Substitutions in a nanobody designed against Nocardioides FliS

The starting design was a 118-residue nanobody modelled against a largely helical face of the flagellar export chaperone FliS from Nocardioides. All structures and binding effects described here were computed, not measured. Numbering is sequential along each chain, not by an antibody scheme.

Target: MYSNPGYSNPGPRADARAAYLGNSVATASPAQLLIMLYERLVLDVRRGLEAQEQHRVGEAHQHLVHAQEIVLELRSSLDTDAWEGGPALASIYDFLHLQLIRANVKKDAELTRGCLALVEDLCATWRQAALAAAQAA

Starting design: QVQLVESGGGLVQAGGSLRLSCVVSGSTSNYNVAGWYRQAPGKQRELVAAILRSGITLYVDSVKGRFTISKDNAKKTVYLQMNSLKPEDTADYFCNLMNLRRPDDDVWGQGTQVTVSS

The predicted pose of the binder on its target:
Amino acid sequence: MYSNPGYSNPGPRADARAAYLGNSVATASPAQLLIMLYERLVLDVRRGLEAQEQHRVGEAHQHLVHAQEIVLELRSSLDTDAWEGGPALASIYDFLHLQLIRANVKKDAELTRGCLALVEDLCATWRQAALAAAQAA
Amino acid sequence: QVQLVESGGGLVQAGGSLRLSCVVSGSTSNYNVAGWYRQAPGKQRELVAAILRSGITLYVDSVKGRFTISKDNAKKTVYLQMNSLKPEDTADYFCNLMNLRRPDDDVWGQGTQVTVSS
Repeated sequence: MYSNPGYSNPGPRADARAAYLGNSVATASPAQLLIMLYERLVLDVRRGLEAQEQHRVGEAHQHLVHAQEIVLELRSSLDTDAWEGGPALASIYDFLHLQLIRANVKKDAELTRGCLALVEDLCATWRQAALAAAQAA
Repeated sequence: QVQLVESGGGLVQAGGSLRLSCVVSGSTSNYNVAGWYRQAPGKQRELVAAILRSGITLYVDSVKGRFTISKDNAKKTVYLQMNSLKPEDTADYFCNLMNLRRPDDDVWGQGTQVTVSS
């Protein structure tokens, strides 16, 4: 029914995201922690970008290293066998991790801005999936 | 095998401070998140703050800027420093260890009561 939106850097599909959160939601705490990790990731990338634009190199580094560590935690917590979308999400995390390293090393605000857009989309998607899972229960 | 013992709760006036401690006995190698949760009477238990093995900290919005989670690996202790306490912070506070990959294998303490008087 809906046309393919043309989104070139895909987040997980809503049904696959619900399954991923479902594996984490057996207690409400793990799903909440995953959403909070995404929210902190968005915050760190945003603060890193702001610091880069203000030429505050040390602050940008701190925020972007924190962002890299969050992506690694998300990656290591992903059970790629648990649902159909696991391998694709793992690839997105691997890509994001590399891009955050490059953005930090090169002090490249445009790379950071691209990372921010991606993490904001992922965060919004997981919030929507978490709301859908809570309503179905 | 793994046991968590909380302490440091009590009665405090609004605006005051408390430091909660959670002493861990046993091996922590299977866990990558330590957290503080709270439960007010008649309400569901909610996450307050978490700290990852890497040292990254997470806070719910209602406590950001007021609470600080930290750990001392040598003492196997997780702390929650609570400043600028409000009556709505009144709850039983619980320490938890979990592994995000296997969240059903988490461990809980027995809790410590915090009461904030207005």

The binder's framework residues Tyr37, Leu47 and Val60 lay along the target helix from Ser29 to Met36. CDR2 spanned that helix and the one bearing target Glu73, while CDR3 reached target Pro30, Leu33 and Ser77. Each trial modified the best design so far, called the template. Substituted residues are always the binder's.

Trial 1 combined Ile56→Phe in CDR2 with Asp104→Phe in CDR3. Ile56 had rested against target Glu69 and Ile70, and Asp104 had grazed target Thr27. The variant ranked far worse and could not be placed reliably. An aromatic ring may have crowded position 56, but the two effects were not separated.

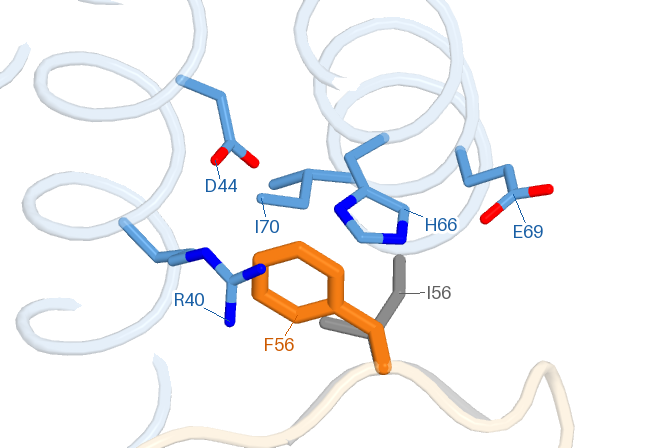
Ile56→Phe, overlaid on the template's pose near target Glu69 and Ile70, with the old side chain gray, the new one orange and target residues blue. The close-ups each come from a single predicted structure, whose polar contacts are dashed; some don't hold up in repeat predictions, and the text doesn't count them.

Trial 2 paired Leu58→Asp with Met98→Leu. Leu58, in CDR2, had covered target Met36 and Leu37, and Met98, in CDR3, had contacted target Leu33. The pair came out far behind in the prediction, with no dependable binding mode. Placing a carboxylate against nonpolar side chains was a plausible cost.

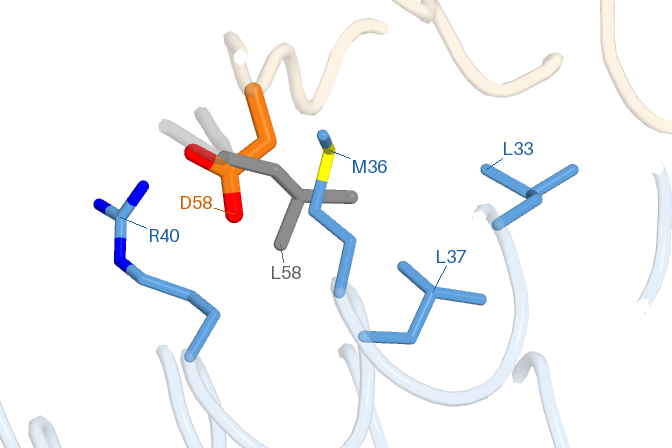
Leu58→Asp beside target Met36, Leu37 and Arg40.

Trial 3 introduced Asn30→Ser in CDR1, where there had been no lasting contact, and Leu100→Met in CDR3, where leucine had met target Leu33 and Ser77. This design ranked better and became the template. Met100 lay against target Leu21, Leu33, Leu34 and Leu37, and its backbone hydrogen-bonded to target Asn23. Binder Met98 also gained target Pro30, and binder Arg101 gained target Ser77. Ser30 stayed clear of the interface, so the longer, flexible methionine fitting among the leucines was the likelier explanation, though it was not tested alone.

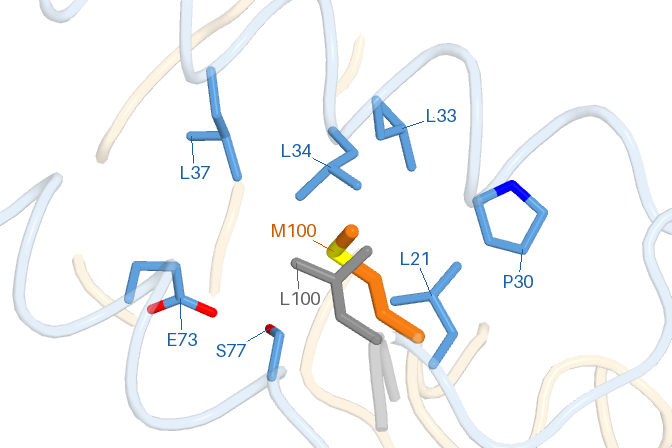
Leu100→Met among target Leu21, Leu33, Leu34 and Leu37.

In trial 4, Tyr59→Arg replaced a CDR2 residue that had brushed target Met36, and Pro103→Leu replaced a CDR3 residue set against target Asn23 and Pro30. Together they were predicted to weaken binding greatly, and no convincing complex emerged. Losing proline's rigidity may have loosened CDR3, although the arginine could also have been responsible.

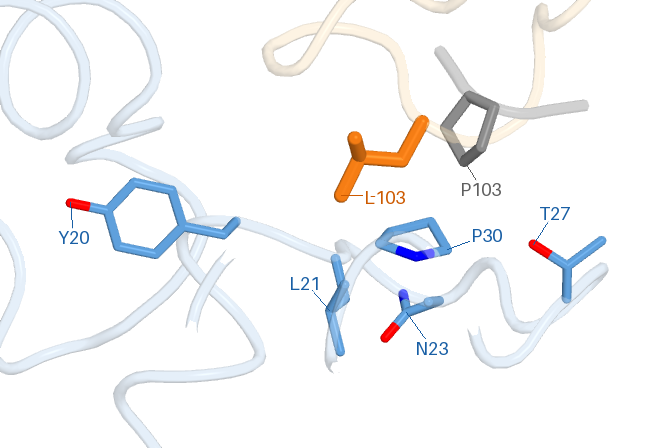
Pro103→Leu near target Asn23 and Pro30.

Trial 5 made the substitutions Thr57→Ile, Met98→Gln and Asp104→Thr. The backbone of Thr57, in CDR2, had hydrogen-bonded to target Arg40, Met98 had lain on target Pro30 and Leu33, and Asp104 had no regular partner. The variant outperformed the template by a wide margin in silico and replaced it. Ile57 and Gln98 only skimmed the former partners, and Thr104 remained free, but the binder shifted. Its Tyr37 traded its hydrogen bond with target Ser29 for one to that residue's backbone, and the backbones of its Arg45 and Leu47 bonded to target Gln32. Better framework seating probably explained the gain, which could not be assigned to any one substitution.

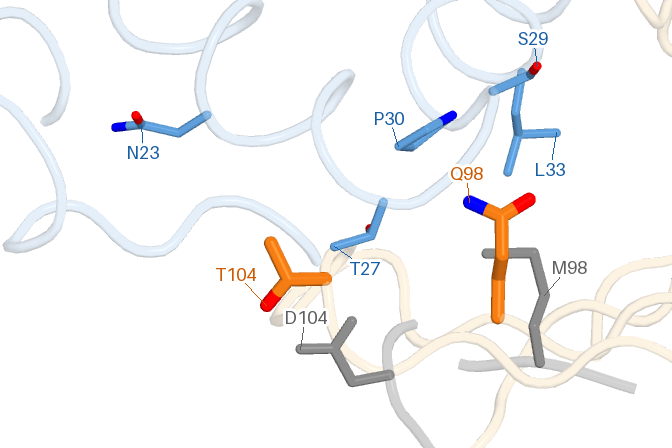
Met98→Gln and Asp104→Thr near target Thr27, Ser29, Pro30 and Leu33.

Trial 6 tested Leu52→Ile, at a CDR2 position lying against target Glu73. The ranking was essentially unchanged, and the template was kept. Ile52 retained that contact and also reached target Leu37, suggesting that either isomer filled the space adequately.

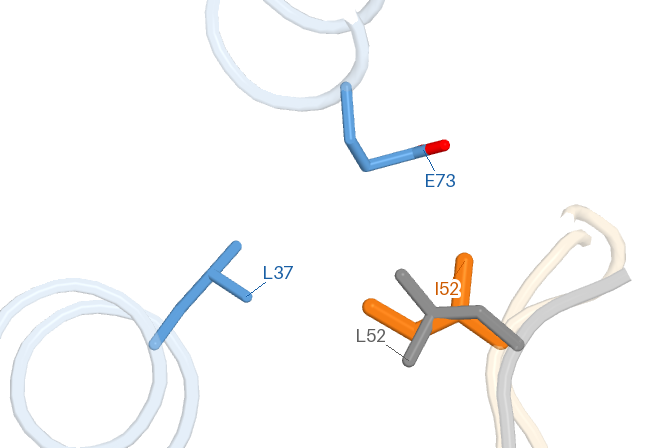
Leu52→Ile beside target Leu37 and Glu73.

Trial 7 made Ala50→Ile in CDR2, where alanine had been in slight contact with target Leu33. The design underperformed severely in silico, leaving its position on the target uncertain. There was probably too little room for a larger, branched side chain, even a nonpolar one.

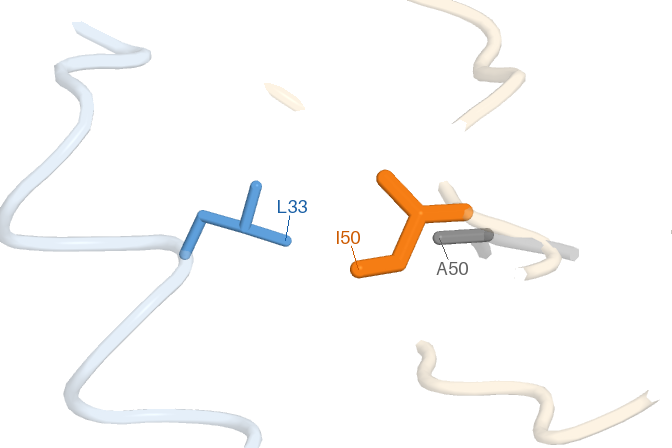
Ala50→Ile next to target Leu33.

Trial 8 examined Leu58→Phe. In the template, Leu58 nestled against target Met36, Leu37 and Arg40. Phenylalanine ranked far worse and gave no trustworthy pose. Because the side chain remained hydrophobic, the result implied that size and shape mattered here.

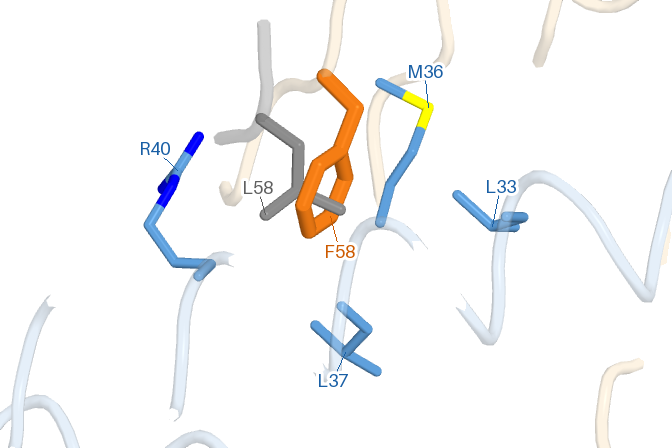
Leu58→Phe facing target Met36, Leu37 and Arg40.

Trial 9 altered CDR3 with Gln98→Tyr, Arg101→Asn and Thr104→Asn. Gln98 had lightly touched target Pro30 and Leu33, and Thr104 had no stable contact. Arg101 had hydrogen-bonded to the backbone of target Ser76 and Leu78 while lying along Ser77 and Asp79. The prediction put this variant far behind, without a reliable placement. Asparagine was probably too short to reproduce arginine's bonds at the helix end, though tyrosine's bulk may have contributed.

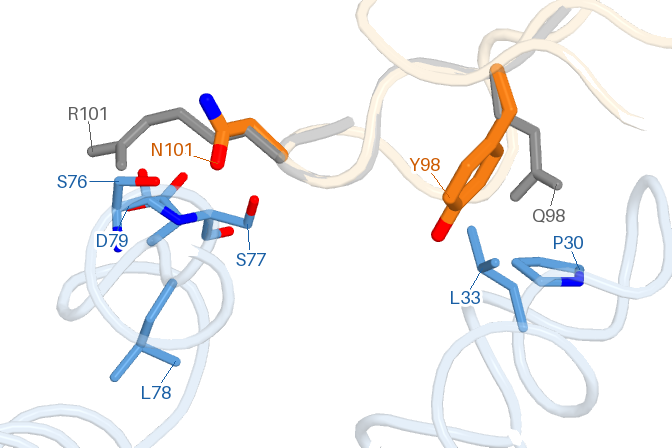
Arg101→Asn and Gln98→Tyr, overlaid on the template's pose near target Pro30, Leu33 and Ser76 to Asp79.

Trial 10 combined Ser54→Asn and Ile57→Trp in CDR2 with Asp106→Arg in CDR3. Ser54 had hydrogen-bonded to target Glu73, Ile57 had skimmed target Arg40, and Asp106 had lacked a consistent partner. A large loss of binding strength was predicted. Asn54 only brushed target Glu69 and Glu73, while Trp57 lay on target Arg40 and bonded to it through the backbone. Arg106 hydrogen-bonded to target Thr27 and Ser29, and binder Asn32 to target Ser77. However, the pose moved and the framework bonds gained in trial 5 disappeared, a loss that apparently outweighed the new contacts.

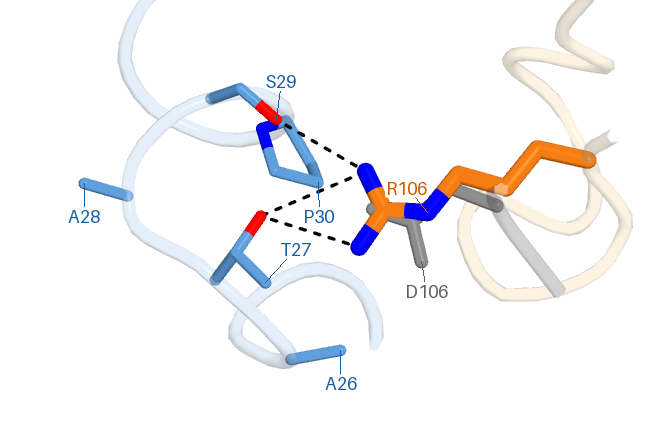
Asp106→Arg near target Thr27 and Ser29.

Trial 11 brought together Asn32→Phe, Leu58→Val and Asp106→Leu. Asn32, in CDR1, had hydrogen-bonded to target Glu73, Leu58 had occupied the patch around target Met36, and Asp106 had been unengaged. The combination ranked far worse, with no well-defined complex. Phenylalanine could not donate that hydrogen bond, and valine may have underfilled the patch. Either could have explained the result.

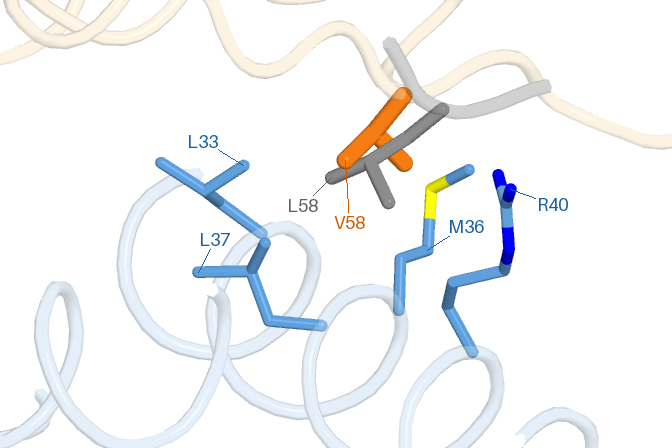
Leu58→Val beside target Met36, Leu37 and Arg40.

Trial 12 comprised Leu58→Glu, Arg101→Tyr and Asp106→Lys. Leu58 had contacted target Met36, Leu37 and Arg40, Arg101 had engaged target Ser76 to Asp79, and Asp106 had no fixed partner. In silico, the variant underperformed heavily. Glu58 formed a salt bridge with target Arg40 but left Met36, and Lys106 made no lasting contact. Tyr101 settled among target Leu34, Ser77, Leu78 and Trp126, hydrogen-bonding to target Tyr93 and the backbone of Leu74. The binder shifted, its Asn32 losing the bond to target Glu73 and its Tyr37 losing target Ser29. Favorable local chemistry seemed to have come at the expense of the overall fit.

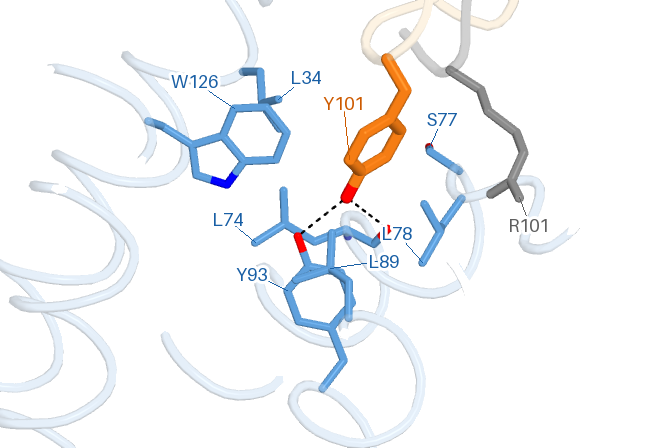
Arg101→Tyr, with the template overlaid on the variant's pose, near target Leu74, Leu78, Tyr93 and Trp126.

Trial 13 tested Asp106→Glu alone, at a position that had no persistent target contact. It came out ahead in the prediction and became the template. Glu106 hydrogen-bonded to target Ser29. The extra methylene probably brought the carboxylate within reach while preserving the charge.

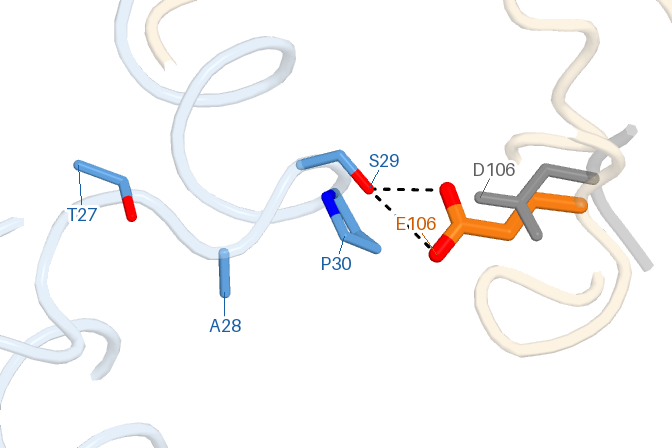
Asp106→Glu near target Ser29.

Trial 14 introduced Tyr59→Pro, where tyrosine had only grazed target Met36. Binding was predicted to weaken sharply, and no credible pose was found. So slight a contact did not explain this. With the arginine variant of trial 4, the result suggested that tyrosine might support the strand carrying binder Leu58 and Val60, which proline could also distort.

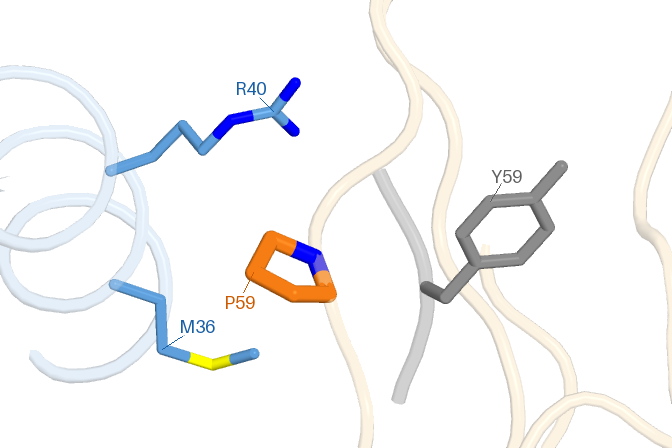
Tyr59→Pro near target Met36 and Arg40.

Trial 15 paired Asn32→His with Glu106→Trp, replacing residues that had hydrogen-bonded to target Glu73 and Ser29, respectively. The variant ranked far worse and had no secure placement. The bulkier rings may have disrupted either bond or both.

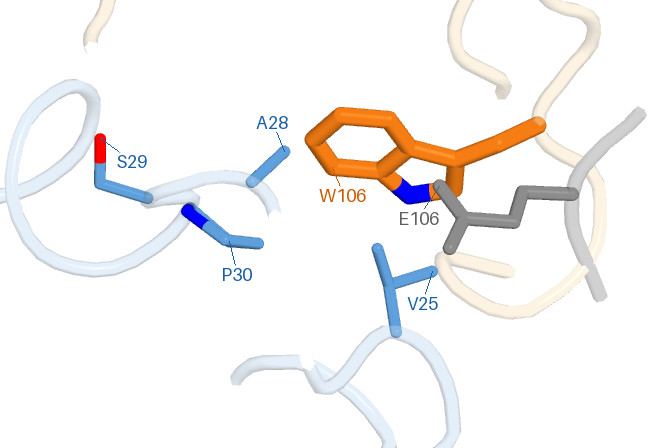
Glu106→Trp near target Val25, Ala28, Ser29 and Pro30.

The best design was that of trial 13, carrying Asn30→Ser, Thr57→Ile, Met98→Gln, Leu100→Met, Asp104→Thr and Asp106→Glu. It ranked far better than the start, and its interface was predicted with confidence.

Final design: QVQLVESGGGLVQAGGSLRLSCVVSGSTSSYNVAGWYRQAPGKQRELVAAILRSGIILYVDSVKGRFTISKDNAKKTVYLQMNSLKPEDTADYFCNLQNMRRPTDEVWGQGTQVTVSS

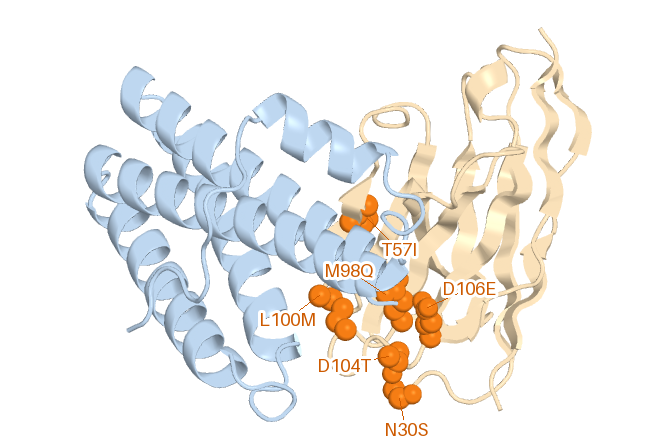
The final complex, with the target pale blue, the binder pale orange and side chains differing from the start shown as orange spheres.

Overall, the predictions favored closely fitted nonpolar side chains over target Leu33, Met36 and Leu37: binder Leu47, Leu58, Val60 and Met100, with a small alanine at position 50. Leucine or isoleucine served at binder position 52, while Ile56 covered target Ile70 and Pro103 met target Pro30. Around this core, the favored designs placed hydrogen bonds from binder Asn32 and Ser54 to target Glu73, from the long Arg101 to the backbone of target Ser76 and Leu78, and from Tyr37 and Glu106 to target Ser29. The binder backbone at Arg45 and Leu47 held target Gln32. The predictions disfavored isoleucine at position 50, phenylalanine at 58 and proline at 59, and, on less direct evidence, other replacements of Leu58, Asn32 or Arg101. New contacts did not pay off in variants that gave up the framework's hydrogen bonds.